# Tuning a minibinder against a DUF1569 domain-containing protein

The target was a DUF1569 domain-containing protein from a Planctomycetaceae bacterium.

Target sequence: MSSGKKVLQGIGMATKISRRRSLTYASLDEFLEDARRLVAAEVTTVGGWSFAQILDHLAFTINASIDGFSFRGAWLIRVFVAPLLKNRMLNSPMKPGFRVPRRAAAHLPPPDTTLEKAREKLEHAIRRLAQTSPAAAHPYLGSLTAEEWVRLHLRHAELHMSFVVPVHDTQSVTNKQTRP

Starting binder sequence: SEEEFIRLNSQSQKDLKKLEDMMAELEKMEEDSEEYKALKKYLLEQVKIFADNFYPVLVELMN

A model of the two together, with the target as the first chain:
Amino acid sequence: MSSGKKVLQGIGMATKISRRRSLTYASLDEFLEDARRLVAAEVTTVGGWSFAQILDHLAFTINASIDGFSFRGAWLIRVFVAPLLKNRMLNSPMKPGFRVPRRAAAHLPPPDTTLEKAREKLEHAIRRLAQTSPAAAHPYLGSLTAEEWVRLHLRHAELHMSFVVPVHDTQSVTNKQTRP
Amino acid sequence: SEEEFIRLNSQSQKDLKKLEDMMAELEKMEEDSEEYKALKKYLLEQVKIFADNFYPVLVELMN
């Protein structure tokens, strides 16, 4: 079962939101393999970001787990609410919920970033994560272990990469049933 | 929708203020009192409800 068929099968009853893939990454290697495969393929994106912007954004957050974030959530959320949500955030798929104004986003990937530059940034960030333990505090979840940071990066990557859908050669010409 | 996010985020801020107010009240009470124990139990329940309601907002803020 290819990732495309698995995604379509998992969303058959929810066709209106079905153009997204359903993803579970067990490791950063699996994430990187998926990213590399899609860079080598023709893809479309369902959301408002290009594939290059998605990769750039994911690289940014991985680097920030080492370098730190420029903001913090409210104290009560960090101390009392976040512990209740942490397990769900680390171990459950993140679901898309709303569309927020781009000005409100914590990080806006450059609209002119190229796929090659974004891929290079992501690969560098992942190598960096292997060499340097991510010790920064998460703005809302607080202190995380290195393992917890990696899990969060996987959930975050699953969300954003779900918007990147491969285009089949036969789909561009004939068979639309197996694509969004 | 953007409107739904704005509404939920606004409601979350209001609910957060209520939780902060309850914590301030709790600080005024003696920890041994039945009033303290009852408010603390209620506050913990309200925090759990808040967390469930806040989860989708948090996911969007982290995107």

Every structure, and every verdict on whether an edit strengthened, weakened or preserved binding, was computed rather than measured.

## Around the target's Leu76, Met89 and Tyr140

Round 1 made L43F in the starting binder, the first incumbent, and predicted affinity improved greatly. Leu43, on the binder's second helix, had no consistent contact with the target, whereas Phe43 lay against the target's Leu76 and Phe80. The larger, flat ring probably reached a hydrophobic surface that leucine fell short of. L43F was carried forward.

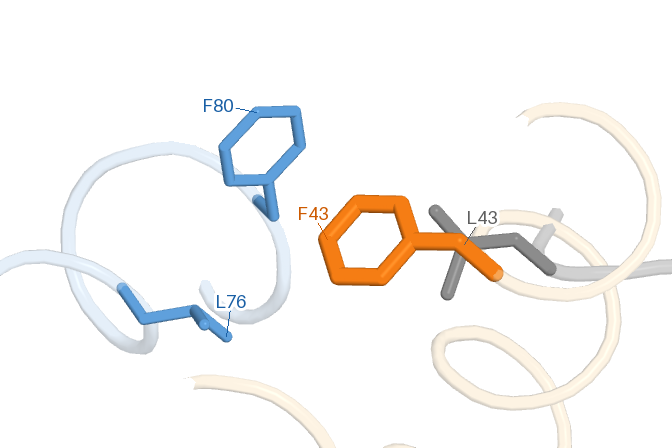
L43F beside the target's Leu76 and Phe80, with the old side chain in gray, the new one in orange and target residues in blue. Here and below, any dashes link polar atoms that lie close in one sampled model; only those that persist from model to model count as bonds in the text.

In round 2, adding F43Y+V59I+L61V was predicted to make binding far weaker. Along the binder's second helix, Tyr43 kept the target's Phe80 but lost Leu76, Ile59 met the target's Met89 as valine had, and the shorter Val61 only grazed the target's Tyr140. A hydroxyl in a greasy patch and reduced reach at position 61 were both plausible costs, but could not be separated. The incumbent stayed.

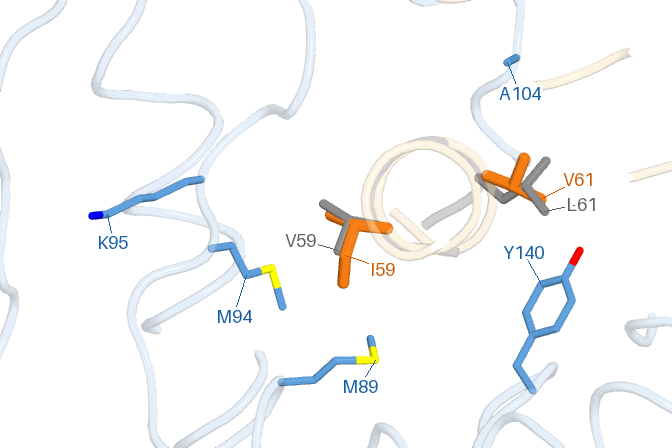
L61V and V59I, with the target's Met89, Met94, Lys95, Ala104 and Tyr140.

The E20D variant of round 3 was expected to bind less avidly than the incumbent and was dropped. Glu20, on the binder's first helix, had only brushed the target's Ala74 and Leu76. Aspartate, with the same charge on a shorter side chain, made fuller contact with Leu76, and the binder's Met23 gained the target's Trp75. These contacts did not explain the decline.

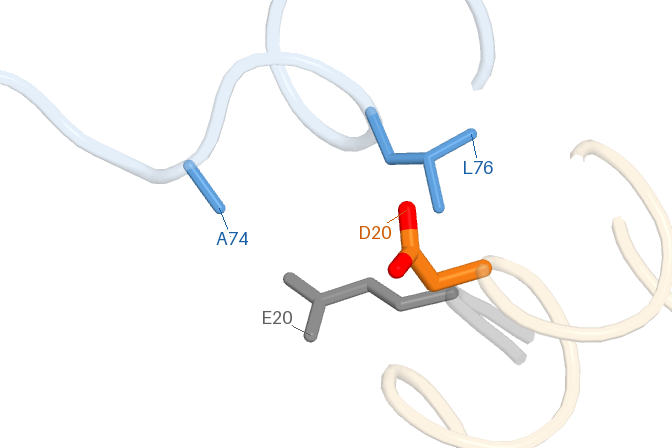
E20D near the target's Ala74 and Leu76.

## The target's Leu85, Arg88 and Met89

For predicted binding, Y55W in round 4 was very harmful. Tyr55, on the binder's second helix, rested against the target's Leu85, Arg88 and Met89, and tryptophan touched the same residues. However, the binder's Leu58 lost the target's Met89, and its Asn63 lost a backbone hydrogen bond to the target's His160. The bulkier ring may have disturbed the fit farther along the helix. Tyrosine was kept.

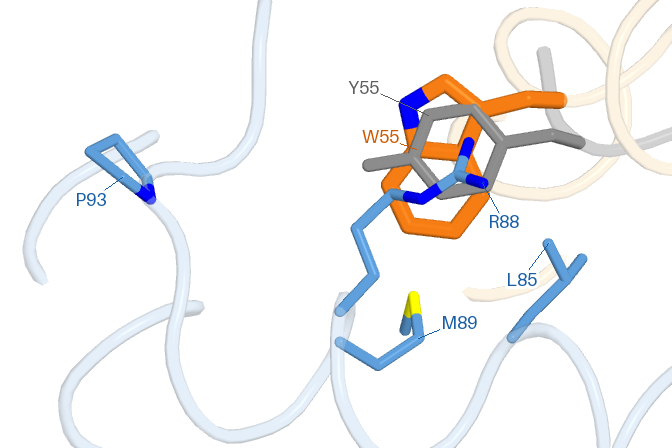
Y55W among the target's Leu85, Arg88, Met89 and Pro93.

Round 5 tried F50W+Y55Q, and computed affinity fell far below the incumbent's. The binder's Phe50 had contacted the target's Val81, while its Tyr55 covered the patch around the target's Leu85. The variant could not be placed reliably, so it had no new contacts to interpret. Enlarging one ring while removing another may have spoiled the fit of the second helix. Neither edit was kept.

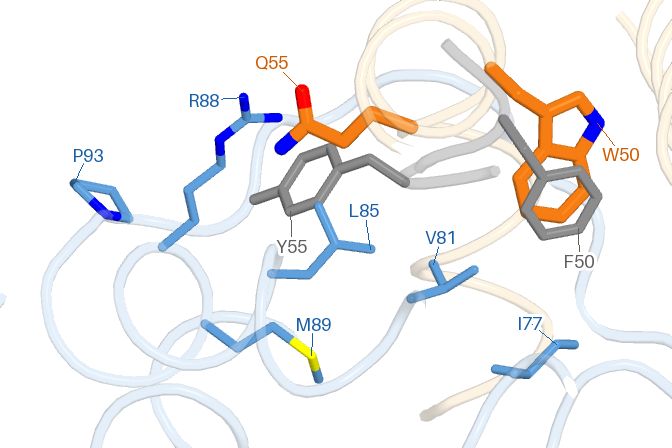
Y55Q and F50W, with the target's Ile77, Val81, Leu85, Arg88 and Met89.

## The binder's N terminus and second helix

In round 6, adding E4V was expected to weaken binding. The binder's Glu4 had leaned on Phe98 in a target loop, but Val4 found no lasting partner, and the neighboring Phe5 lost that ring too. Although valine is more hydrophobic, its short, branched side chain probably lacked the reach, and it also suits helices less well. The edit was discarded.

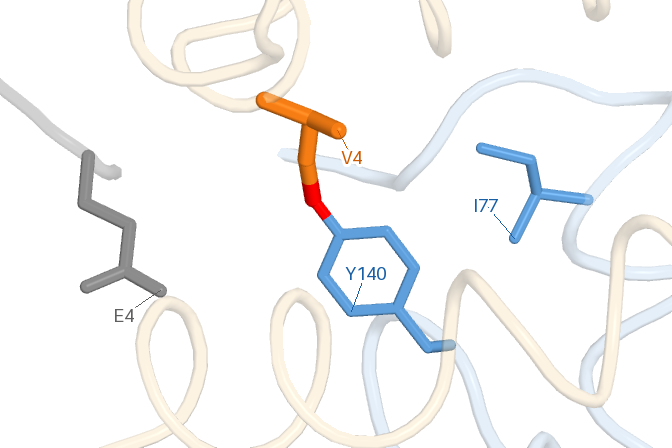
E4V, with the old binder laid onto the new pose and the target's Ile77 and Tyr140 drawn.

The S1A+A51L variant of round 7 was predicted to bind far less avidly than the incumbent. The binder's Ser1 had only skimmed the target's Phe98, whereas its Ala51, on the second helix, sat against the target's Leu84 and Leu85. No trustworthy complex emerged for the variant. Crowding by leucine where a methyl group had fitted seemed the likelier cause, though A51L was not tested alone. Both edits were dropped.

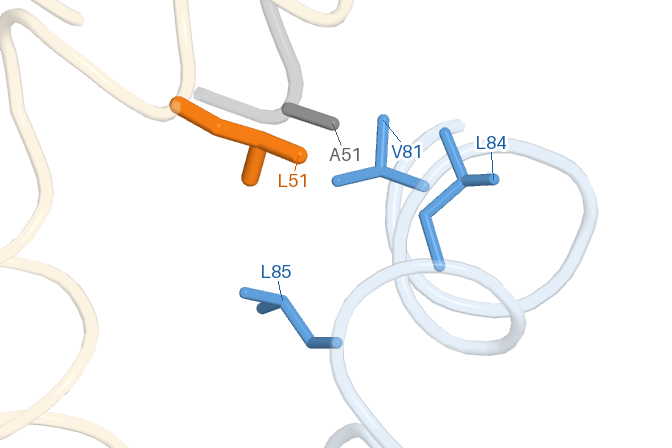
A51L with the target's Val81, Leu84 and Leu85.

For modelled binding, E2N+E4S+F43V in round 8 was severely damaging. The binder's Glu2 had touched the target's Pro101, its Glu4 the target's Phe98, and its Phe43 the target's Leu76 and Phe80. None of the smaller replacements held a stable contact. The binder shifted, and its Phe5 and Glu60 also stopped resting on the target's Phe98. Shortening side chains at both ends of the interface probably removed too much support, and the incumbent stood.

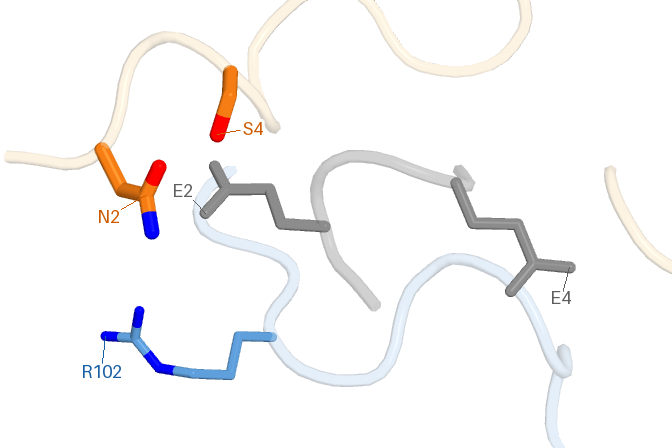
E2N and E4S, with the old binder laid onto the new pose and the target's Arg102 drawn.

Round 9 tested Y55Q alone, and predicted affinity diminished. The binder's Gln55 still met the target's Leu85 and Arg88, and added a hydrogen bond to Arg88, but no longer reached Met89. The new polar bond apparently did not repay the loss of the aromatic ring's broad surface. Tyr55 remained in the binder.

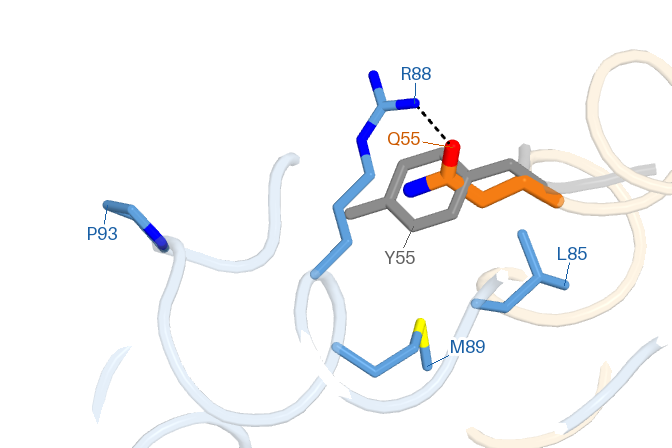
Y55Q among the target's Leu85, Arg88, Met89 and Pro93.

## The target's Trp75 helix and Phe98 loop

In round 10, adding M23H was predicted to tighten binding. On the incumbent's first helix, Met23 touched the target's Phe80, while His23 engaged both Phe80 and Trp75. Histidine's flat, partly polar ring may have suited this aromatic pair better than a flexible methionine did. M23H joined L43F in the new incumbent.

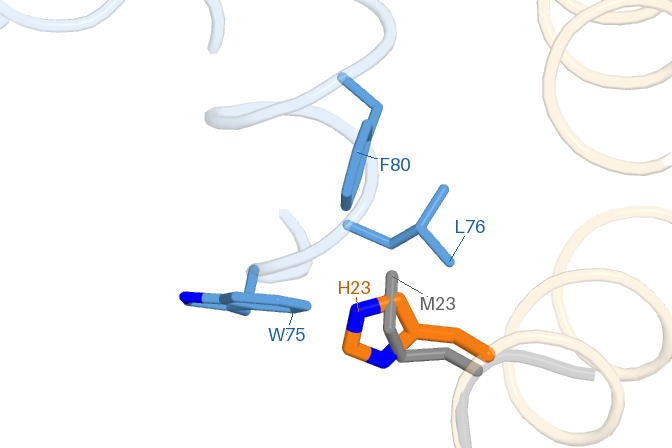
M23H beside the target's Trp75, Leu76 and Phe80.

The E60L variant of round 11 was expected to bind about as well as the incumbent. Glu60, late in the binder's second helix, lay along the target's Gly97, Phe98 and Val100 and hydrogen-bonded to the Phe98 backbone. Leucine kept Gly97 and Phe98 without that bond, while the binder's Phe5 and Pro56 lost the target's Phe98. Added hydrophobic surface may have offset these losses. The edit was not adopted.

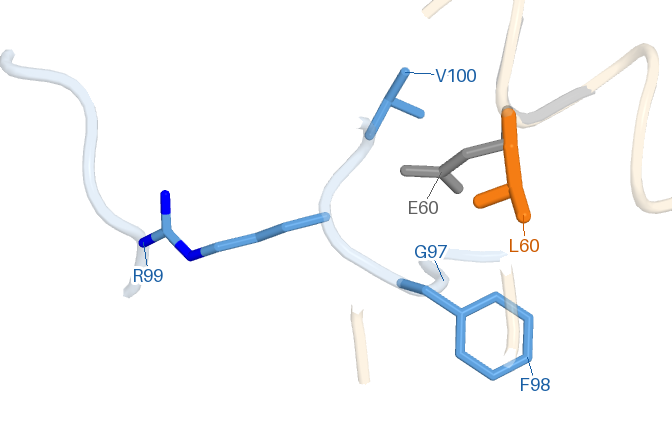
E60L with the target's Gly97, Phe98, Arg99 and Val100.

For computed binding, L19W in round 12 was very harmful. Leu19, on the binder's first helix, contacted the target's Leu76, and so did tryptophan. The large indole may have been hard to accommodate, but the contacts themselves offered no explanation. Leucine stayed.

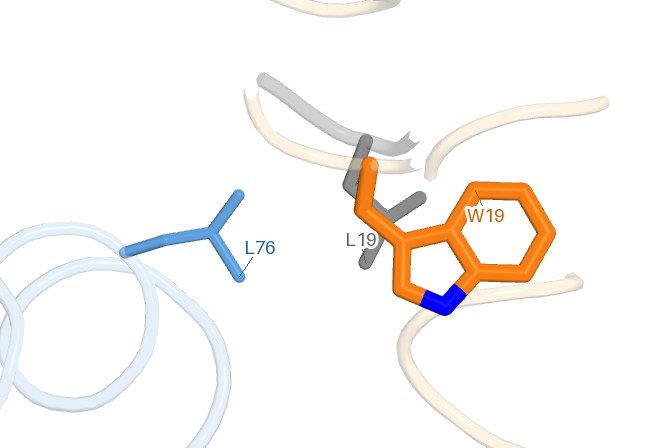
L19W next to the target's Leu76.

Round 13 combined L8R+V59Q, and predicted affinity improved over the incumbent. On the binder's first helix, Arg8 rested on the target's Phe98 as leucine had. On the second, Gln59 settled against the target's Met89, where valine had made only glancing contact with Met89, Met94 and Lys95. The binder's Pro56 lost the target's Phe98.

Arginine can pair favorably with aromatic rings, and glutamine reaches farther than valine, so either edit could have helped. Both were carried forward.

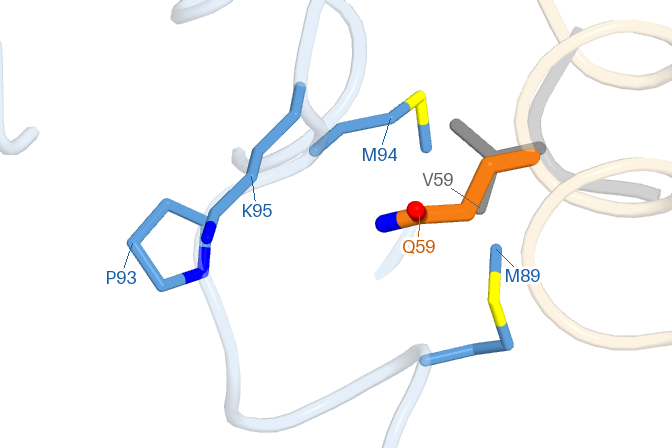
V59Q with the target's Met89, Pro93, Met94 and Lys95.

## From the target's Ile77 to Tyr140

In round 14, adding A51L+D52T+L58F was predicted to make binding far weaker. On the binder's second helix, Ala51 had fitted against the target's Leu84 and Leu85, Asp52 had formed a salt bridge with the target's Arg88, and Leu58 had nestled among the target's Leu85, Met89 and Tyr140. The variant's placement was too uncertain to read. Extra bulk, the lost charge or both might have been responsible, and all three edits were dropped.

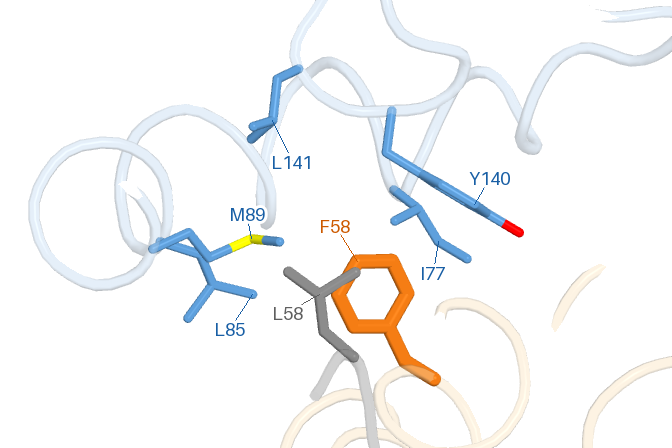
L58F with the target's Ile77, Leu85, Met89, Tyr140 and Leu141.

The F54K+L58A+L61I variant of round 15 was expected to bind far less avidly than the incumbent. The binder's Phe54 had covered the target's Ile77, and its Leu58 and Leu61 had both met the target's Tyr140. Again, no dependable binding arrangement was found. Introducing a charge, trimming one leucine and reshaping another probably eroded this hydrophobic face, though no single edit could be blamed. The incumbent was unchanged.

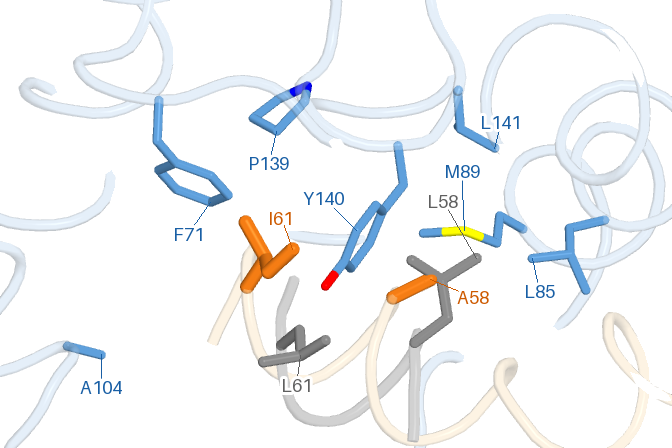
L61I and L58A, with target residues including Leu85, Met89, Ala104 and Tyr140.

For predicted binding, F43Q+F50L+L61F in round 16 was highly detrimental. The binder's Gln43 lost the target's Leu76 and scarcely reached Phe80, and its Leu50 kept the target's Val81 but lost Ile77. The binder's Phe61 retained the target's Tyr140, added Phe71, Ala104, Ala105 and Ala106, and formed a backbone-to-backbone hydrogen bond with Ala106. These gains apparently could not make up for removing the rings at binder positions 43 and 50. The set was rejected.

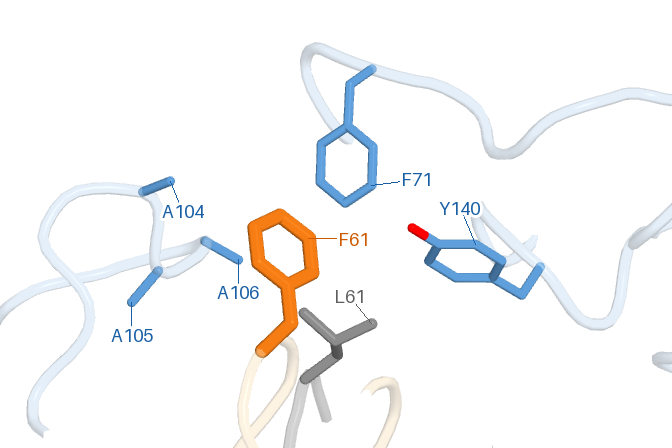
L61F among the target's Phe71, Ala104, Ala105, Ala106 and Tyr140.

Round 17 introduced Y55P, and computed affinity dropped sharply. The binder's Pro55 held none of tyrosine's contacts with the target's Leu85, Arg88 and Met89. The binder moved, its Asp52 lost the salt bridge to the target's Arg88, and its Phe5 and Ile6 left the target's Pro101. Proline lacks the backbone hydrogen bond donor that a helix relies on, so distortion may have compounded the loss of the aromatic ring. The edit was discarded.

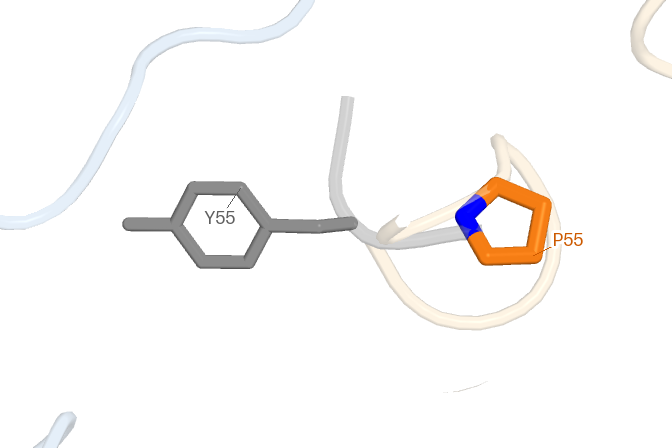
Y55P, with the old binder laid onto the new pose and no target residue near enough to be drawn.

## The two ends of the binder

In round 18, adding E4L+E60A+N63Q was predicted to make binding tighter. The binder's Leu4 kept the contact with the target's Phe98 that glutamate had made and valine had lost. Its Ala60 also touched that ring, but gave up glutamate's contacts with the target's Gly97 and Val100 and its hydrogen bonds to the loop backbone.

At the binder's C terminus, Gln63 kept a backbone hydrogen bond to the target's His57 and contact with Leu159. It lost asparagine's backbone bonds to the target's His156 and His160, but gained a hydrogen bond to the target's Phe98 backbone. The longer amide may have taken over part of the role of the binder's Glu60, although no edit could be credited alone. All three were kept.

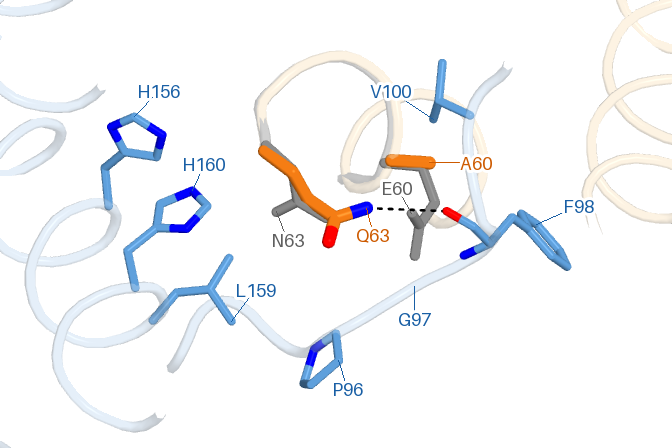
N63Q and E60A, with target residues including Gly97, Phe98, Val100, His156, Leu159 and His160.

## The whole interface

The best design carried E4L+L8R+M23H+L43F+V59Q+E60A+N63Q. It was predicted to bind far better than the starting binder, and its interface was modelled with confidence.

Final binder sequence: SEELFIRRNSQSQKDLKKLEDMHAELEKMEEDSEEYKALKKYFLEQVKIFADNFYPVLQALMQ

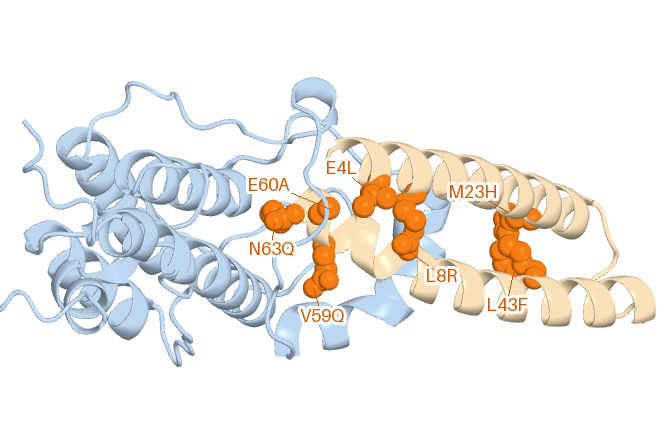
The whole final complex, with the target in pale blue, the binder in pale orange and side chains that differ from the start as orange spheres.

The predictions favored a binder whose second helix presented a closely fitted hydrophobic face. The clearest preferences were phenylalanine at binder position 43, against the target's Leu76 and Phe80, and tyrosine at 55, against the target's Leu85, Arg88 and Met89. The binder's Phe50, Ala51, Phe54, Leu58 and Leu61 extended that face, and its Asp52 paired with the target's Arg88, though these positions were varied only in combinations. On the first helix, histidine was favored at 23, beside the target's Trp75 and Phe80, along with leucine at 19 and glutamate at 20.

Around the target's Phe98, the predictions favored side chains with enough reach: leucine or glutamate at binder position 4, arginine at 8 and a hydrogen-bonding glutamine at 63, while the acid at 60 was dispensable. Glutamine at 59 suited the target's Met89. The new residues at 4, 8, 59 and 63 were supported only as parts of combined edits.

The predictions disfavored tryptophan at binder position 19, every replacement tried at 55, short side chains at 4, and combinations that enlarged the binder's Ala51 or replaced its interface phenylalanines. They appeared to reward side chains sized to their sites more than added bulk or extra contacts alone.